# Designing a helical minibinder against a Strongyloides stercoralis DUF1359 protein

The chemical problem at this site was to cover exposed leucines, isoleucines and methionine on the target's helices while accommodating the acidic and basic side chains among them. The target was a DUF1359 domain-containing protein from Strongyloides stercoralis, possibly just one domain of it, and the binder had 74 residues.

Target sequence: MASSKVYKTSPDFVKKIKELILLEKERQTLINELDIYLIGLRDSMRHIVELEAEKMGVCWPSSLEERGYRDISITFVLSGLTKCEELINRIKKNYNMSKKLEELLKKC

Starting binder: MSEIILDGLLKVVANAERVLERGGSTEQLAANADALDALLDVARSGDDEEAERLSEQVDELVEAFEREIEAAEQ

Modelled complex:
Amino acid sequence: MASSKVYKTSPDFVKKIKELILLEKERQTLINELDIYLIGLRDSMRHIVELEAEKMGVCWPSSLEERGYRDISITFVLSGLTKCEELINRIKKNYNMSKKLEELLKKC
Amino acid sequence: MSEIILDGLLKVVANAERVLERGGSTEQLAANADALDALLDVARSGDDEEAERLSEQVDELVEAFEREIEAAEQ
């Protein structure tokens, strides 16, 4: 029978497909972690805004200012922002690697 | 999560960091929190058209803070 139209499945092609699958799994793991940090970041930023709004309308307790609570809260938020930036950049790099690999597969 | 959403998230996160570091207004911080919330909602729904609209809004937010910083430093 004339079955010469069967698609080629070289070991190199299969290896590249497996690499794409691994990249997608890694990307999903990073996205899940990022989602957790972003939700926490949103809530923390709104909390800071609420504390500042209360200060404008009502005097802050002196114990909060004495303990440096506001500075600790800002430091925590800045640490979370740095982590979010790291995760986002890793996800973007993963996307770029996937695109390059897809381009190589088109040349096969 | 689309690359449009990721770009918007990075911009909001970077801008929020600058607002906190530079002592920006609570209004600016609240705007970043609201933009983040909207981006998360769109990321969950997968609405690409809304994602592009939000990307433009995030660009405007970042530019507004840049103008605030420029005015303060001059």
């Amino acid at each position: 029978m004339a079955s010469s139209k069967v698609y080629k499945t070289s070991p190199d092609f299969v290896k590249k497909i497996k690499e794409l699958i691994l990249l997608e799994k890694e990307r999903q793991t990073l996205i899940n972690e990022l989602d957790i940090y972003l939700i926490g970041l949103r809530d923390s930023m709104r909390h800071i805004v609420e504390l500042e709004a209360e200060k404008m309308g009502v005097c802050w307790p002196s114990s909060l200012e004495e303990r440096g609570y506001r500075d600790i809260s800002i430091t925590f938020v800045l640490s979370g922002l740095t982590k979010c930036e790291e995760l986002i950049n890793r996800i973007k790099k993963n996307y770029n690697m996937s695109k390059k690999l897809e381009e190589l597969l088109k040349k096969c | 999560m689309s690359e449009i959403i990721l770009d918007g998230l990075l911009k909001v996160v970077a801008n929020a960091e600058r607002v906190l570091e530079r002592g920006g207004s609570t209004e600016q911080l609240a705007a970043n929190a609201d933009a983040l919330d909207a981006l998360l909602d769109v990321a969950r729904s997968g609405d690409d058209e809304e994602a592009e609209r939000l990307s433009e809004q995030v660009d405007e937010l970042v530019e507004a803070f840049e103008r605030e910083i420029e005015a303060a430093e001059q």

Every structure here was modelled, and each effect reflects a computed assessment of the interface, with nothing measured. Mutations were always in the binder, and each mutant was compared with the template, meaning the best design up to that point.

## The target's arginine pair and Leu81 patch

The first mutant combined p.Ala16Gly and p.Asp37Ser. Ala16, in binder helix 1, rested on the target's Leu81, while Asp37, in helix 2, formed salt bridges with its Arg42 and Arg46. The pair was predicted to bind far worse, and no reliable arrangement of the complex emerged. Lost charge pairing and glycine's poor helix propensity were both plausible causes.

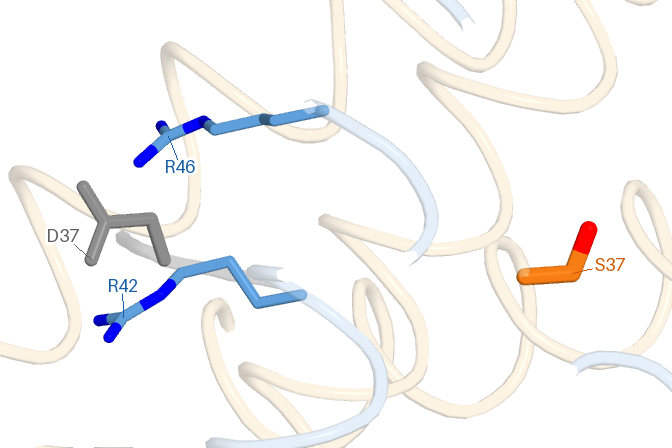
Binder p.Asp37Ser overlaid on the template's pose near target Arg42 and Arg46, with the old side chain gray, the new one orange and target residues blue. Throughout, dashed lines are the polar contacts of just the one model drawn; the description keeps to bonds found in a majority of the models.

In helix 1, p.Glu17Gln replaced a glutamate that lay against the target's Leu81, close to its Glu85. This was computed to be favorable, and the mutant became the template. Gln17 touched the target's Leu78 and Leu81 and hydrogen-bonded to its Thr82. The amide probably relieved repulsion between the two carboxylates while keeping the same reach.

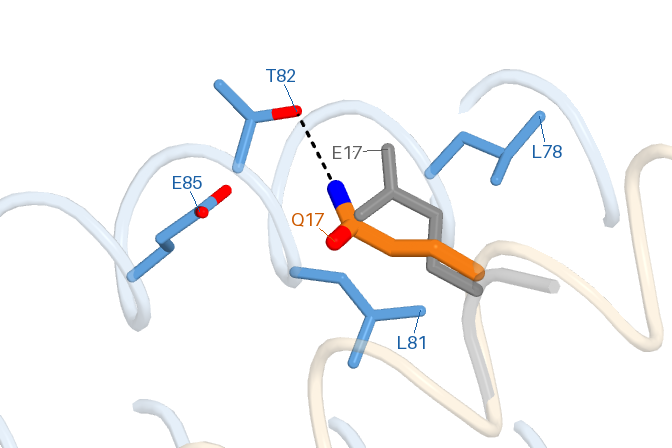
Binder p.Glu17Gln with target Leu78, Leu81, Thr82 and Glu85.

Next, p.Asp37His exchanged the carboxylate bridging the target's Arg42 and Arg46 for an imidazole. Predicted binding was much worse, with no trustworthy placement of the binder. Histidine is bulkier and mostly neutral, so it presumably could not satisfy two arginines as aspartate had.

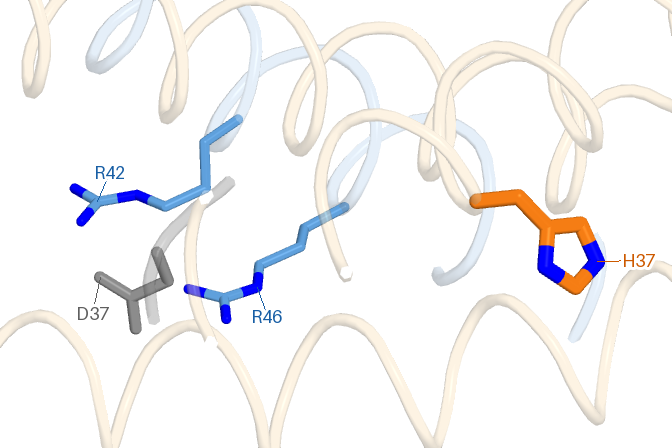
Binder p.Asp37His overlaid on the template's pose beside target Arg42 and Arg46.

## Packing along both binder helices

Two helix 1 leucines changed together in p.Leu6Arg and p.Leu10Ile. Leu6 had contacted the target's Ile91 and Tyr95, and Leu10 its Glu85 and Ile88. The combination was computed to be strongly unfavorable and yielded no dependable complex. A charge on a nonpolar patch could have been responsible, as could isoleucine's branching near the backbone.

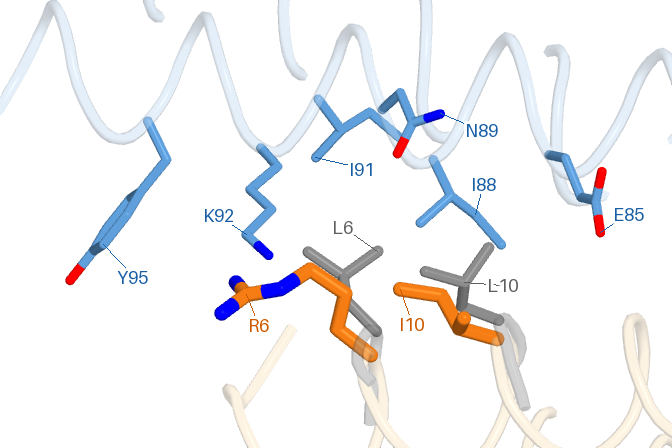
Binder p.Leu6Arg and p.Leu10Ile with target Glu85, Ile88, Ile91, Lys92 and Tyr95.

Another mutant paired p.Ala16Gly with p.Asp37Asn, altering the contact with the target's Leu81 and the bridges to its Arg42 and Arg46. It was predicted to bind worse. Gly16 hardly reached Leu81, and Asn37 lay against both arginines, with a hydrogen bond to Arg42 but no salt bridge. Aspartate's shape without its charge may have been insufficient, though the glycine confounded that reading.

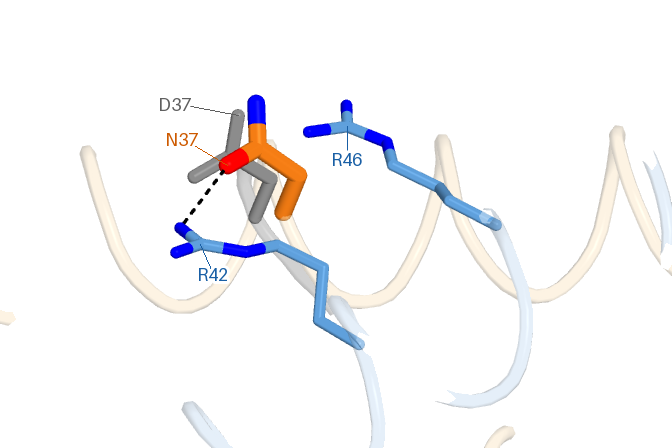
Binder p.Asp37Asn with target Arg42 and Arg46.

With p.Leu36Val, a helix 2 side chain touching the target's Leu38, Arg42 and Met45 was shortened. Predicted binding was essentially unchanged, so the template stayed. Val36 retained only the Leu38 contact, suggesting that a smaller branched hydrocarbon could fill this space adequately.

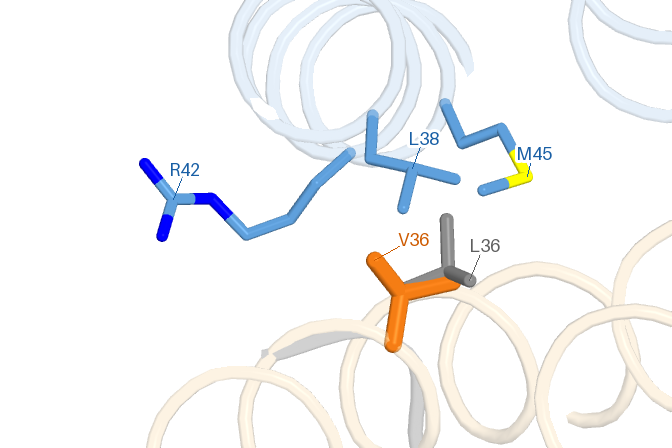
Binder p.Leu36Val with target Leu38, Arg42 and Met45.

## Around the target's Glu85 and Asp35

The mutations p.Ala14Arg and p.Ala16Ser came together in helix 1, where Ala14 had no consistent partner and Ala16 touched the target's Leu81. This mutant was predicted to bind better and took over as the template. Arg14 formed a salt bridge with the target's Glu85, which now also accepted a hydrogen bond from binder Gln17. Ser16 contacted the target's Met45 as well as Leu81. Either the new charge pair or the extra packing could have helped, since neither mutation was tested alone.

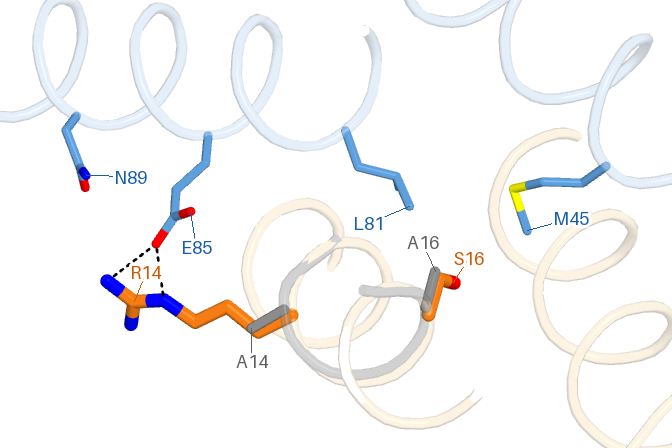
Binder p.Ala14Arg and p.Ala16Ser with target Met45, Leu81, Glu85 and Asn89.

Binder Arg44, in helix 2, formed a salt bridge with the target's Asp35 before p.Arg44Lys. The swap was computed to be about neutral and was not kept. Lys44 had no persistent target contact, so that bridge probably contributed little.

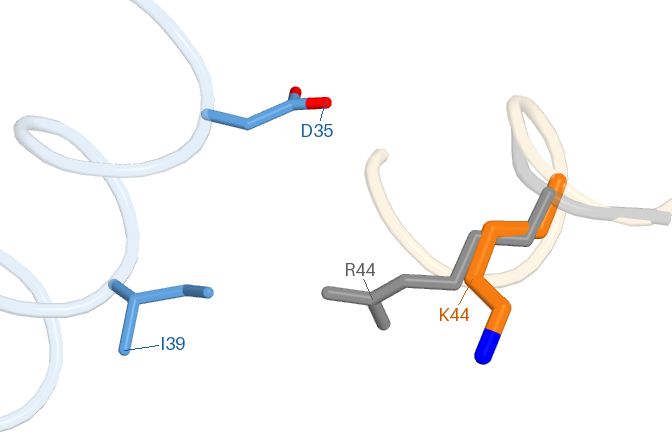
Binder p.Arg44Lys with target Asp35 and Ile39.

## The target's Leu38 and its neighbors

In the current template, binder Leu36 leaned on the target's Arg42 and Met45, and p.Leu36Arg made it basic. The computed effect was highly unfavorable. Arg36 touched the target's Leu38 and Arg42, bringing two positive charges together, and binder Leu29, Ala30 and Ala33 each lost a contact. Repulsion probably disturbed the seating of helix 2.

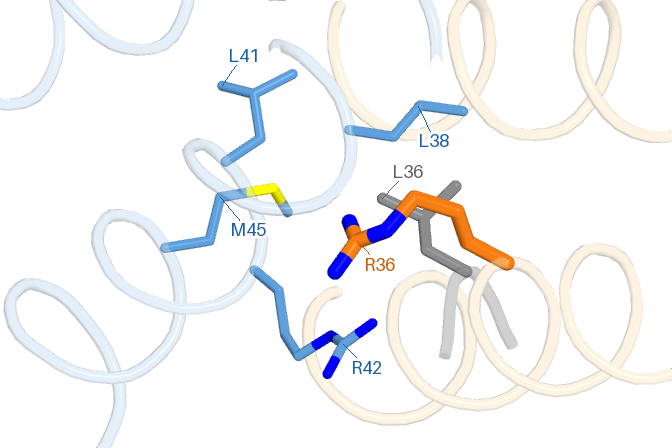
Binder p.Leu36Arg with target Leu38, Leu41, Arg42 and Met45.

One turn along, p.Leu40Phe enlarged a residue that sat on the target's Leu38. Worse binding was predicted. Phe40 lay against the target's Asp35 and Ile39 instead, suggesting that the rigid ring fitted the leucine's spot poorly.

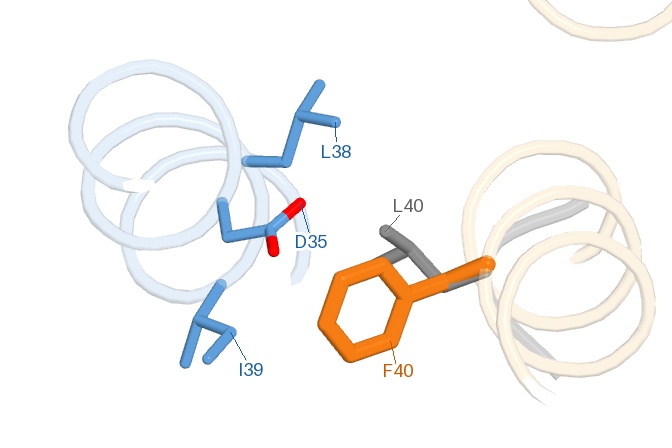
Binder p.Leu40Phe with target Asp35, Leu38 and Ile39.

The next mutant carried p.Gln17Ile and p.Leu40Trp. Gln17 had touched the target's Leu81 and hydrogen-bonded to its Glu85, while Leu40 covered its Leu38. Together they were computed to be unfavorable. Ile17 contacted the target's Leu78 and Leu81 but could not hydrogen-bond. Trp40 spread across the target's Ile31, Leu34, Asp35 and Leu38, with a hydrogen bond to Asp35, while binder Leu9 lost hold of Leu38. The missing amide or crowding by the indole may have outweighed the added coverage.

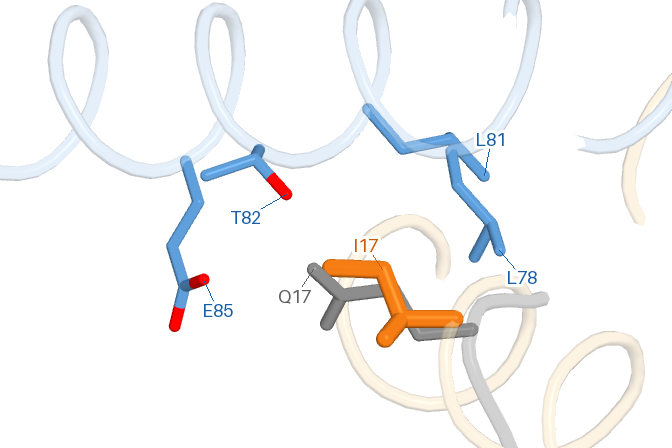
Binder p.Gln17Ile with target Leu78, Leu81, Thr82 and Glu85.

Then p.Val13Ile was combined with p.Leu40Phe, replacing residues that touched the target's Leu81 and Glu85, and its Leu38, respectively. This mutant was predicted to bind worse. Ile13 met the target's Leu81 and Cys84, and Phe40 reached only its Asp35. Because phenylalanine had already been unfavorable alone, the isoleucine's own effect remained unclear.

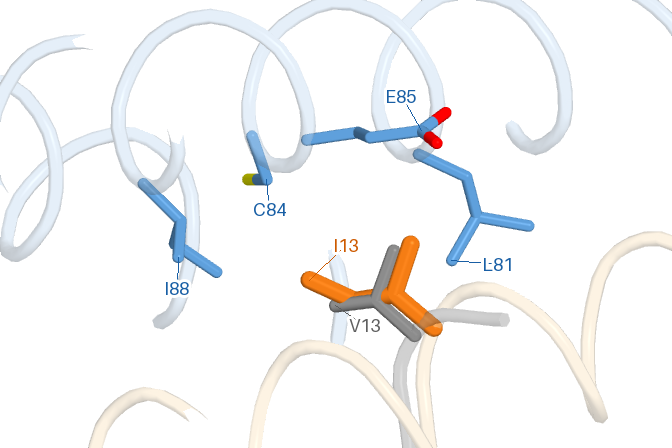
Binder p.Val13Ile with target Leu81, Cys84, Glu85 and Ile88.

## The target's Tyr95 region and Met45 patch

Binder Leu6 nestled among the target's Ile88, Ile91 and Tyr95, and p.Leu6Tyr put an aromatic ring there. The mutation was computed to be unfavorable. Tyr6 kept only the Ile91 contact, and binder Met1 lost both its packing on the target's Ile31 and its backbone hydrogen bond to Tyr95. A poor fit seemed to have loosened the binder's N-terminus.

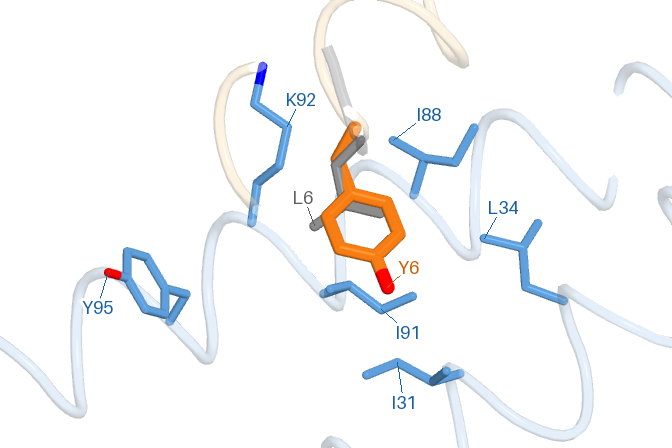
Binder p.Leu6Tyr with target Ile31, Leu34, Ile88, Ile91, Lys92 and Tyr95.

Early in helix 2, p.Leu29Tyr replaced a leucine lying across the target's Met45, Ile48 and Val49. The prediction was for worse binding. Tyr29 reached the target's Trp60 but left Met45, and binder Ala30 came away from Val49. The longer side chain probably compromised the close fit.

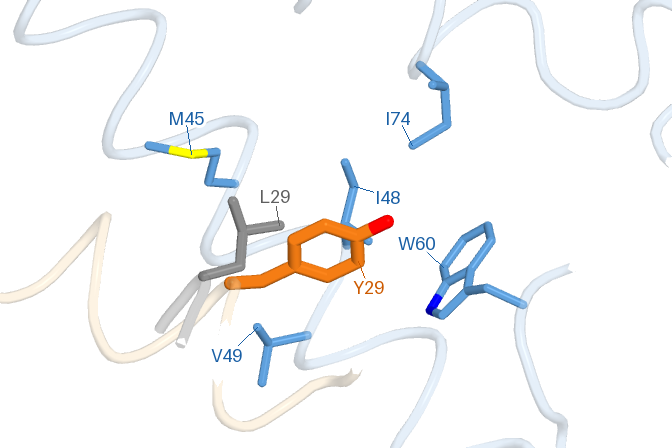
Binder p.Leu29Tyr with target Met45, Ile48, Val49, Trp60 and Ile74.

Both helices changed with p.Glu3Leu and p.Ala33Trp. Glu3 had touched the target's Tyr95 and paired with its Lys99, and Ala33 sat against its Met45 and Arg46. The mutant was predicted to bind far worse. Leu3 kept Tyr95 but lost the salt bridge. Trp33 contacted the target's Arg42, Met45 and Arg46 and hydrogen-bonded to the Arg42 backbone, yet binder Leu29 lost Met45 and Ile48, and binder Asp34 lost its bridge to Arg46. The indole may have wedged the helices apart, although its effect was not isolated.

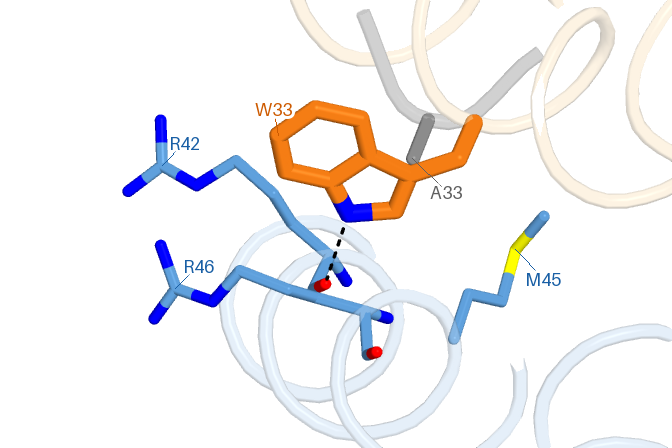
Binder p.Ala33Trp with target Arg42, Met45 and Arg46.

In helix 1, p.Asp7Glu lengthened the acid paired with the target's Lys92. The computed result was about level with the template, which was retained. Glu7 made the same salt bridge, presumably because the flexible lysine could accommodate either length.

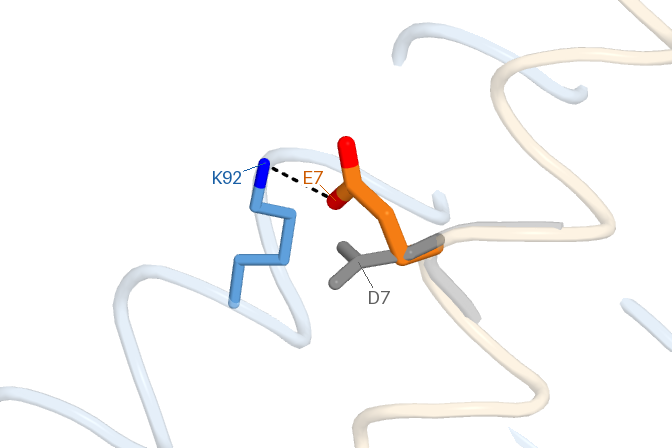
Binder p.Asp7Glu with target Lys92.

With p.Leu36Ala, the side chain resting on the target's Arg42 and Met45 was cut to a methyl group. This was computed to be unfavorable. Ala36 made no lasting target contact. Since valine had been tolerated on an earlier template, the position seemed to need some minimum of nonpolar bulk.

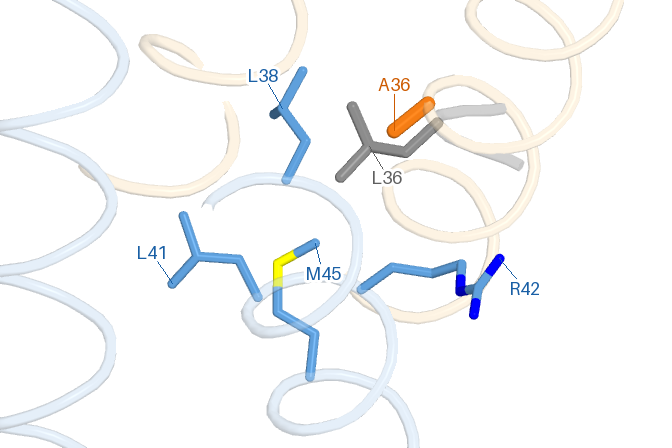
Binder p.Leu36Ala with target Leu38, Leu41, Arg42 and Met45.

The mutation p.Leu6Lys introduced a charge where leucine had met the target's Ile88, Ile91 and Tyr95. That mutant was predicted to bind worse. Lys6 touched only the target's Lys92, while binder Met1 lost its hydrogen bond to Tyr95 and binder Glu3 its bridge to Lys99. As with tyrosine, giving up leucine's compact hydrophobic fit probably unsettled this end.

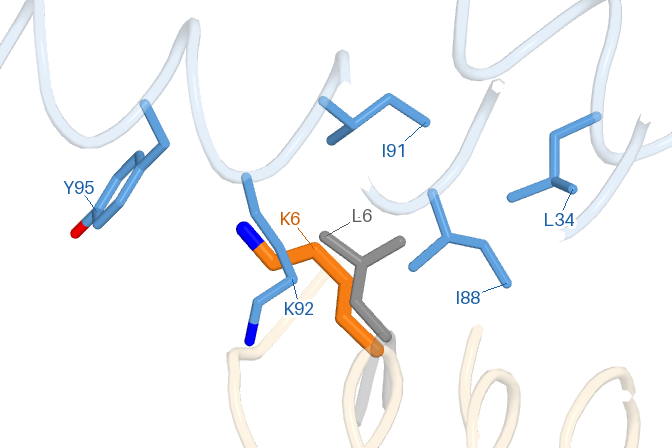
Binder p.Leu6Lys with target Leu34, Ile88, Ile91, Lys92 and Tyr95.

## The interface as a whole

The best design carried p.Ala14Arg, p.Ala16Ser and p.Glu17Gln. It was predicted to bind better than the starting binder, and its interface was modelled with confidence.

Final binder: MSEIILDGLLKVVRNSQRVLERGGSTEQLAANADALDALLDVARSGDDEEAERLSEQVDELVEAFEREIEAAEQ

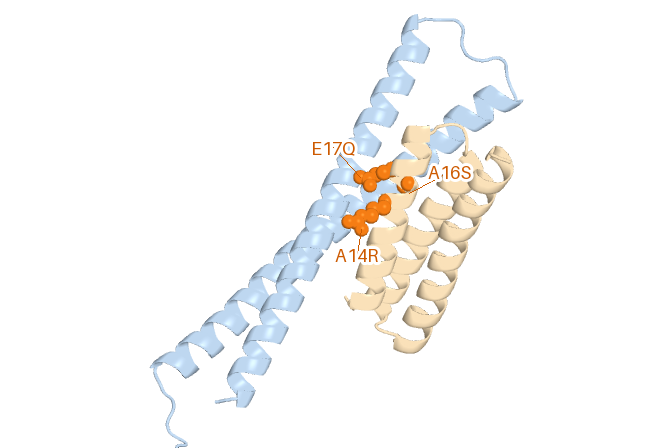
The final complex, with the target pale blue, the binder pale orange and the side chains that differ from the start shown as orange spheres.

The predictions favored aliphatic side chains on the target's nonpolar patches: binder Leu6 against Ile88, Ile91 and Tyr95, Leu29 against Met45, Ile48 and Val49, and Leu40 against Leu38. Aromatic replacements were unfavorable at all three binder positions, even though some reached new partners. Position 36 accepted leucine or valine, but neither alanine nor arginine.

Among polar contacts, the predictions favored binder Asp37 facing the target's Arg42 and Arg46, and neutral Gln17 near its Glu85, with Arg14 and Ser16 supported only as a pair. Either acid served at binder position 7, and the Arg44 bridge appeared dispensable. The main things to avoid were like charges near the target's Glu85 or Arg42 and a basic residue at binder position 6. Glycine at 16 and tryptophan at 33 were also suspect, though they were seen only alongside other mutations.